Researcher: The target is a bacterial secreted protein, or possibly one domain of it: MKAWRASVGALLLMAGTASAATVQDHRCLSGGRNDRIHLEWRWLAGGGADVRYAGQRERLTLRRVSMETTVLAEDRPYQFDSVWEERIDGRLNGRYRLSTQGALVLDLSYERARDGRTTAFHDDPEAWQEDGCHWPGAEPPTAASGGLD

The starting minibinder has 93 residues: MIEKLLEGVRGDLTEEEFEEFKEFIEEGERTGDFEEAAKKVPLKVLGKQAAVMSAWLKKVKATGEEREEWNRIGFAMANVLELEQFRLFRRRR

Where do they meet?

Modeller: Mainly where binder helices 4 and 5 cover the target's strands and loops. The target offers hydrophobic W43, M67, Y78 and F80, alongside charged D25, R27, R64 and E68. All structures and outcomes here are computed predictions, not measurements. Each variant is compared with the parent sequence, the best design so far.

Researcher: Would K58G with Q85N hurt the binder's grip?

Modeller: Yes, predicted binding weakens sharply. In the parent, K58 on helix 4 forms a salt bridge with target E68, while Q85 on helix 5 hydrogen-bonds to the backbone of target Y78. The variant cannot be placed reliably. Glycine removes the charge, and asparagine may be too short for that bond.

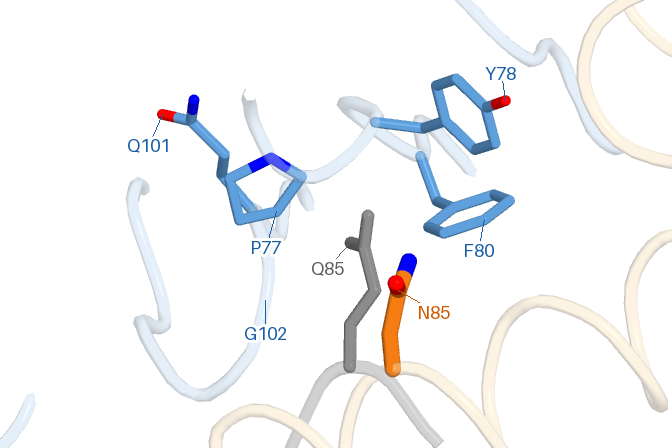
Q85N near target P77, Y78 and G102, with the old side chain gray, the new one orange and target residues blue. These views use one predicted model apiece and draw its polar contacts as dashes; the description keeps to bonds found in a majority of the models.

Researcher: What's the likely effect of G47M, N79Q and R92H?

Modeller: Likely a large loss. Methionine on helix 4 meets target Y78, and glutamine on helix 5 adds hydrogen bonds to target Q24 and L44. Loop position 92 stays unengaged. However, the binder shifts and its A50 leaves target T69, so the longer side chains may disturb the fit.

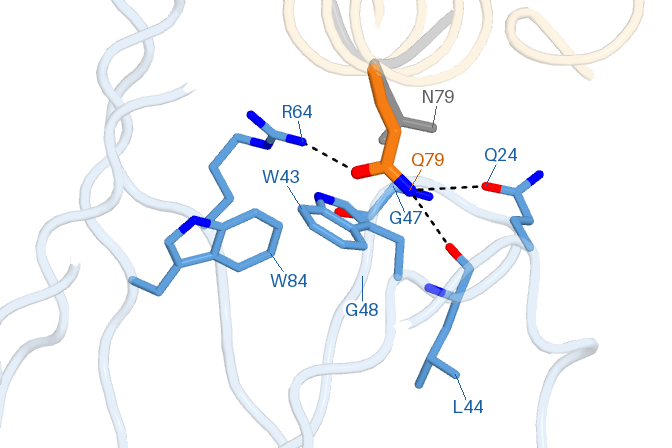
N79Q near target Q24, W43, L44 and R64.

Researcher: Is K44R with A51L worth synthesizing for tighter binding?

Modeller: No, it probably binds worse. On helix 4, arginine loses the lysine's salt bridge to target E74 and backbone hydrogen bond to target Y78. Leucine reaches beyond target T69 to V71 and Y78, but binder A50 loses its contact, perhaps through crowding.

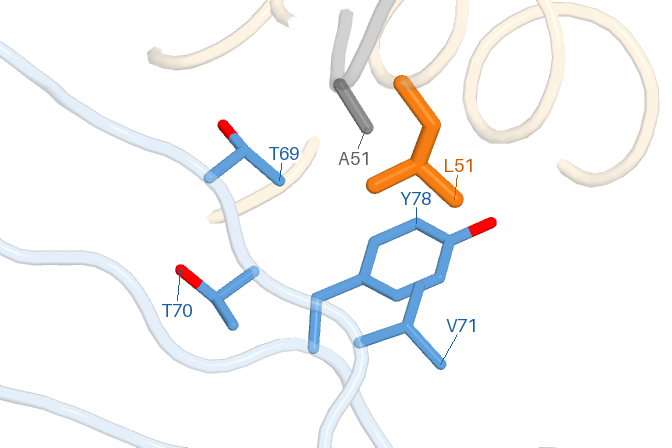
A51L near target T69, V71 and Y78.

Researcher: Would A50F with F86Y weaken binding?

Modeller: Yes, severely, according to the prediction, which finds no dependable arrangement. The parent's A50, on helix 4, rests against target T69, and its F86, on helix 5, against target D25, W43 and T100. Either the new ring or the added hydroxyl may lack room.

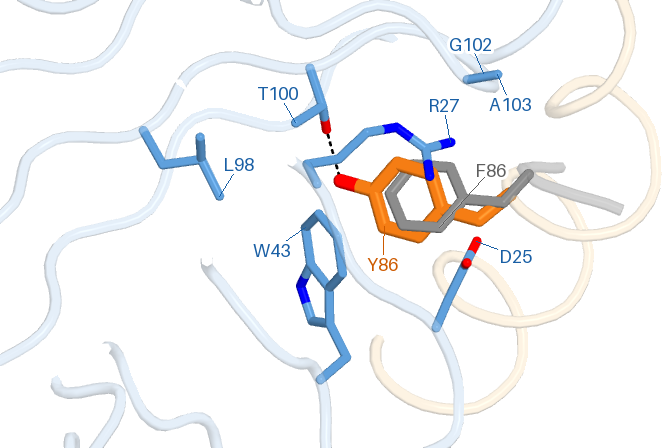
F86Y near target D25, W43 and T100.

Researcher: What should I expect from E35P with R93H?

Modeller: A large predicted loss. Proline removes the hydrogen bonds from binder E35 to the backbone of target G46 and G47, and may distort helix 3. Histidine at the binder's tail removes a like-charge approach to target R27, but any relief appears insufficient.

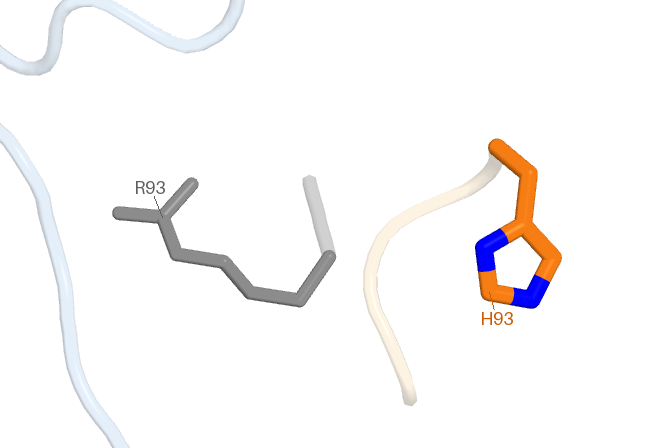
R93H, with the old binder overlaid on the new pose and no target residue close enough to draw.

Researcher: Is K61E with N79D worth making?

Modeller: No, expect weaker binding. Loop position 61 has no lasting contact either way. Aspartate turns the hydrogen bond with target R64 into a salt bridge, yet binder L83 loses target W43 and binder E35 loses some of its hold. A new charge pair need not improve the whole interface.

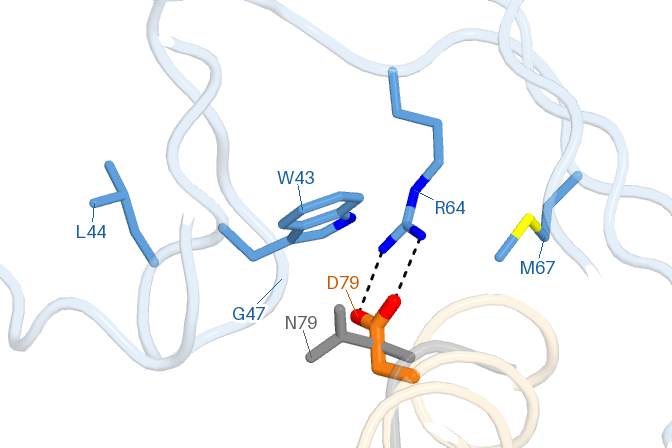
N79D near target W43, G47 and R64.

Researcher: Would A51T, N79S and L81M loosen the grip?

Modeller: No, predicted binding holds steady, and the parent stays. Threonine trades target T69 for V71, serine gives up the bond to target R64, and methionine on helix 5 covers target Y78 and F80 as leucine does. These positions seem to allow some variation, unless the effects cancel.

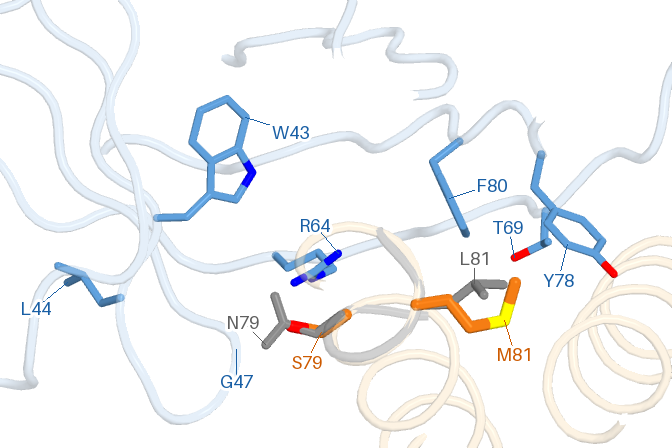
L81M and N79S near target R64, Y78 and F80.

Researcher: What's the likely effect of E82M with F89Y?

Modeller: Likely a gain, so both helix 5 swaps enter the parent sequence. Glutamate touches target F80 and hydrogen-bonds to target T100, whereas methionine nestles among target W43, M67 and F80. That greasy patch plausibly prefers an uncharged chain, although tyrosine, which keeps the contacts with target P77, G102 and A103, may contribute. The gain comes despite binder N79 losing target R64 and binder L83 losing target W43.

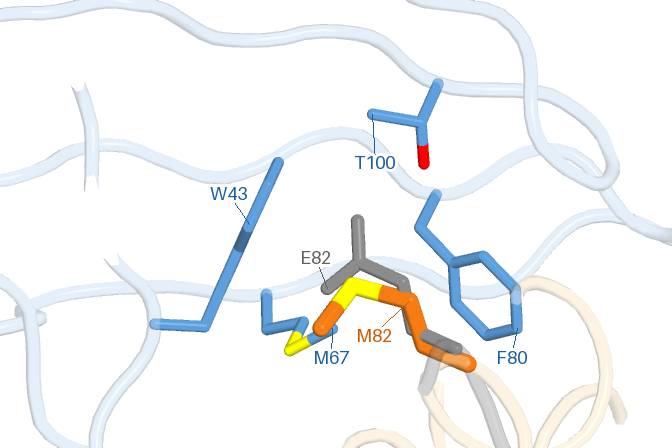
E82M near target W43, M67, F80 and T100.

Researcher: Is G47Y with Q85M a candidate for tighter binding?

Modeller: No, it is predicted to bind far worse. Tyrosine reaches target Y78, but methionine cannot make glutamine's hydrogen bond to that residue's backbone and only grazes target G102 and A103. The binder shifts, and helix 4 loses contacts with target T69. Added bulk, the missing bond or both could be responsible.

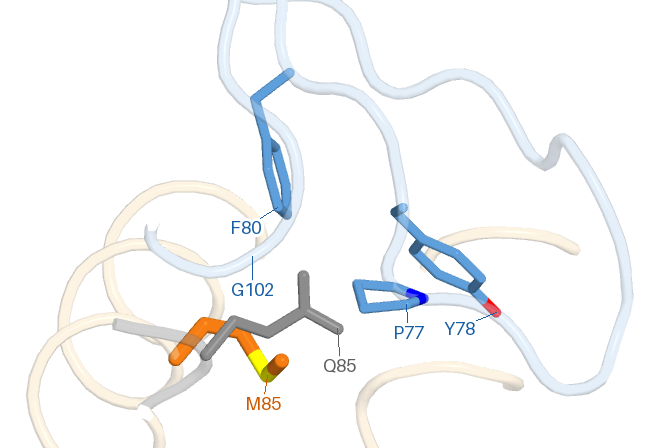
Q85M near target P77, Y78 and G102.

Researcher: Would G47A with L83F hurt the grip?

Modeller: No, modelled binding improves, and both swaps carry forward. Alanine settles against target Y78, which glycine only brushes, and may also steady helix 4. On helix 5, phenylalanine keeps leucine's contact with target Q24 and adds target W43, a plausible aromatic partner. Binder N79 regains its bond to target R64, though some packing elsewhere is lost.

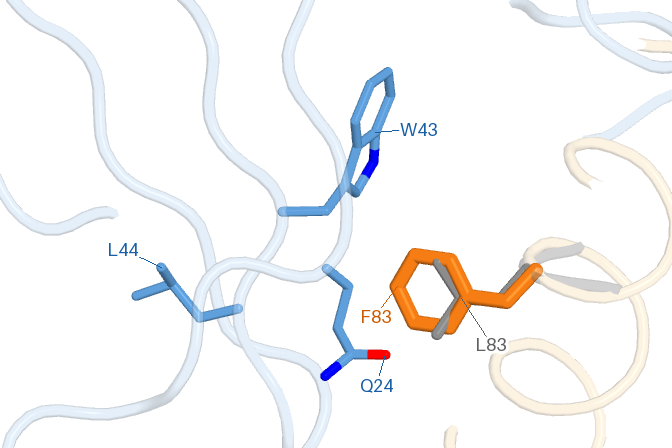
L83F near target Q24, W43 and L44.

Researcher: How is L81F with F83Y likely to fare?

Modeller: Expect much weaker binding, with no trustworthy placement. In the parent, L81 lies against target Y78 and F80, and F83 against target Q24 and W43. A ring at binder position 81 may be too bulky, or the new hydroxyl may lack a partner.

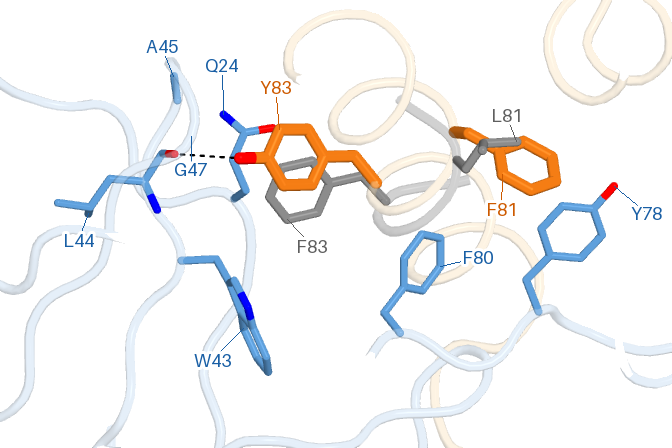
F83Y and L81F near target Q24, W43, Y78 and F80.

Researcher: Is L81I with F86S worth synthesizing?

Modeller: No, predicted binding falls steeply, and the docking becomes uncertain. Serine removes the ring covering target D25, W43 and A103, probably leaving a gap. Isoleucine branches near the backbone and may also fit poorly beside target Y78 and F80.

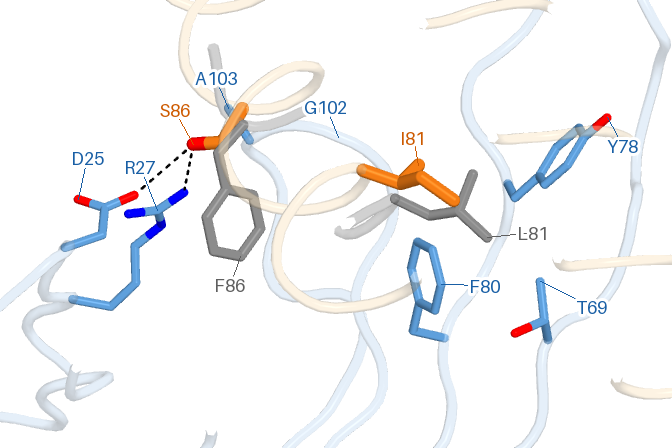
F86S and L81I near target D25, Y78, F80 and A103.

Researcher: Would E69A, G74N and L81A weaken binding?

Modeller: No, they are predicted to strengthen it, and all three helix 5 swaps join the parent. Binder position 69 has no steady contact before or after, while the new N74 gains a hydrogen bond to the backbone of target M67. Binder A81 keeps target F80 but releases target Y78, which binder L43 now meets. Binder A51 and M82 also regain target T69 and M67, respectively. The smaller side chain may let the helices settle, but its share cannot be separated from the other swaps.

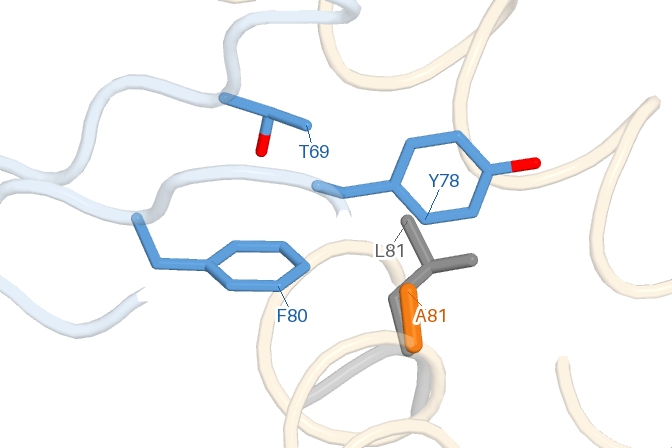
L81A near target T69, Y78 and F80.

Researcher: What's the likely effect of K48E, N79Q and A81E?

Modeller: Likely a large loss, with no reliable bound structure. The parent's K48, on helix 4, only skims target V71, while its N79 bonds to target R64 and its A81 touches target F80. A charge against that ring is probably costly, and glutamine may again be too long.

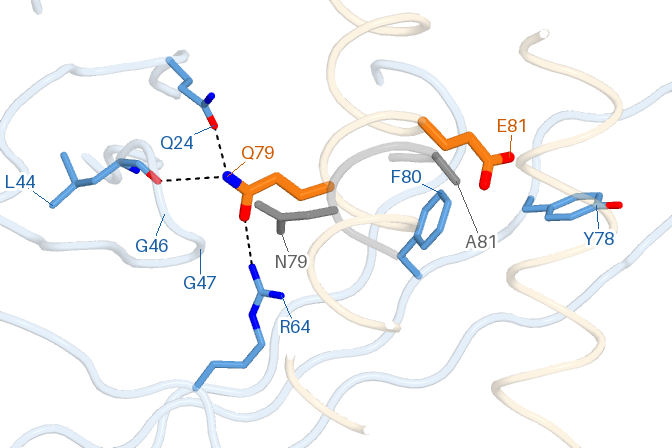
N79Q and A81E near target R64, Y78 and F80.

Researcher: Is K44G with R90K worth making for a tighter grip?

Modeller: Probably not; computed binding looks unchanged, so the parent stays. Binder K44 by now only brushes target Y78, as does glycine. At loop position 90, lysine preserves arginine's salt bridge to target D25 and its proximity to positively charged target R27.

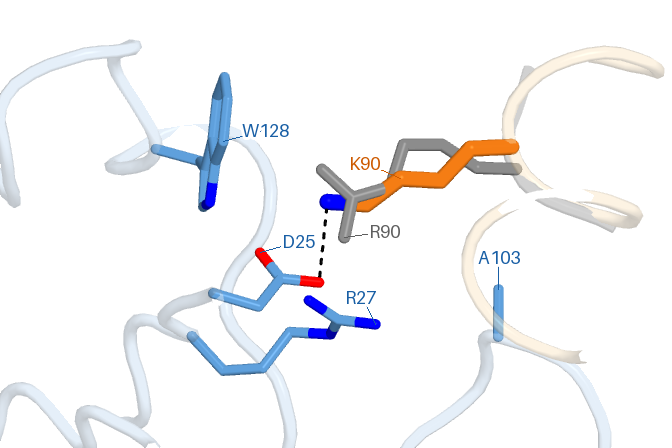
R90K near target D25 and R27.

Researcher: Would Q85K with R90F hurt binding?

Modeller: Yes, the predicted loss is large, and the binder's position becomes uncertain. Lysine puts a charge where glutamine fits among target P77, Y78, F80 and G102, probably sacrificing the backbone hydrogen bond. Phenylalanine cannot keep the salt bridge to target D25.

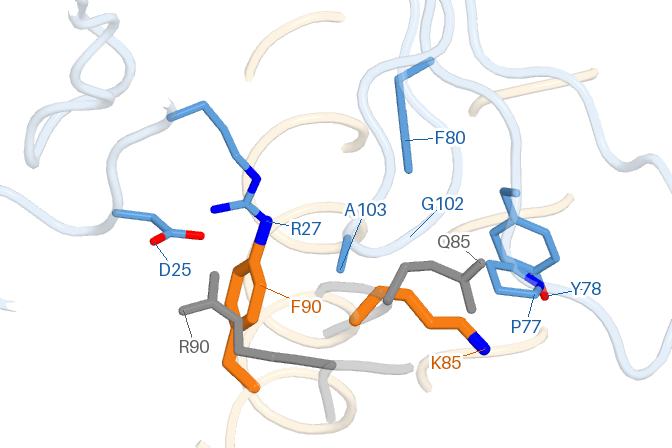
Q85K and R90F near target D25, P77, Y78 and F80.

Researcher: Which design comes out best overall?

Modeller: The one carrying G47A, E69A, G74N, L81A, E82M, L83F and F89Y, predicted to bind far better than the start, with a confidently modelled interface: MIEKLLEGVRGDLTEEEFEEFKEFIEEGERTGDFEEAAKKVPLKVLAKQAAVMSAWLKKVKATGEEREAWNRINFAMANVAMFEQFRLYRRRR

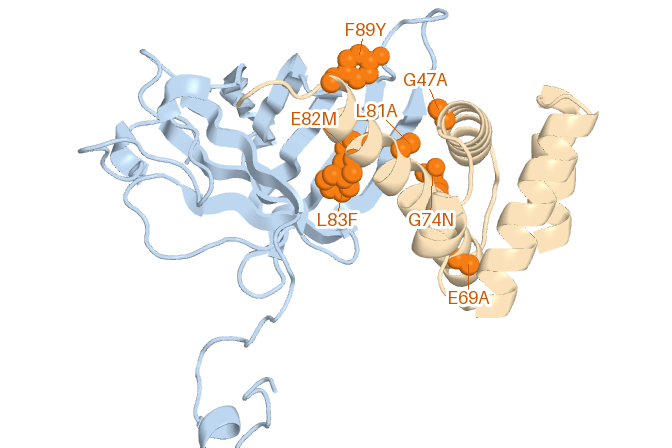
The whole final complex, with the target pale blue, the binder pale orange and side chains that differ from the start as orange spheres.

Researcher: So what does this target want from a binder?

Modeller: The swaps come in groups, so individual preferences are inferences. The predictions favor a hydrophobic face on helix 5: F75 along target residues 64 to 67, M82 among target W43, M67 and F80, F83 and F86 against target W43, and an aromatic ring at 89 by target P77. They favor alanine at binder positions 47, 50, 51 and 81, facing target T69, Y78 and F80.

Polar side chains appear to hold that face in place. Binder Q85, N74 and S54 bond to the backbone of target Y78, M67 and T69, respectively. Binder K58 pairs with target E68, and arginine or lysine at 90 with target D25. Binder N79 bonds to target R64, though serine seems tolerated.

The predictions disfavor variants that replace binder Q85 or F86, put large side chains at 47, 50 or 51, or place a ring, charge or isoleucine at 81. The same caution applies to glutamine or aspartate at 79, tyrosine at 83, and helix-weakening proline at 35 or glycine at 58.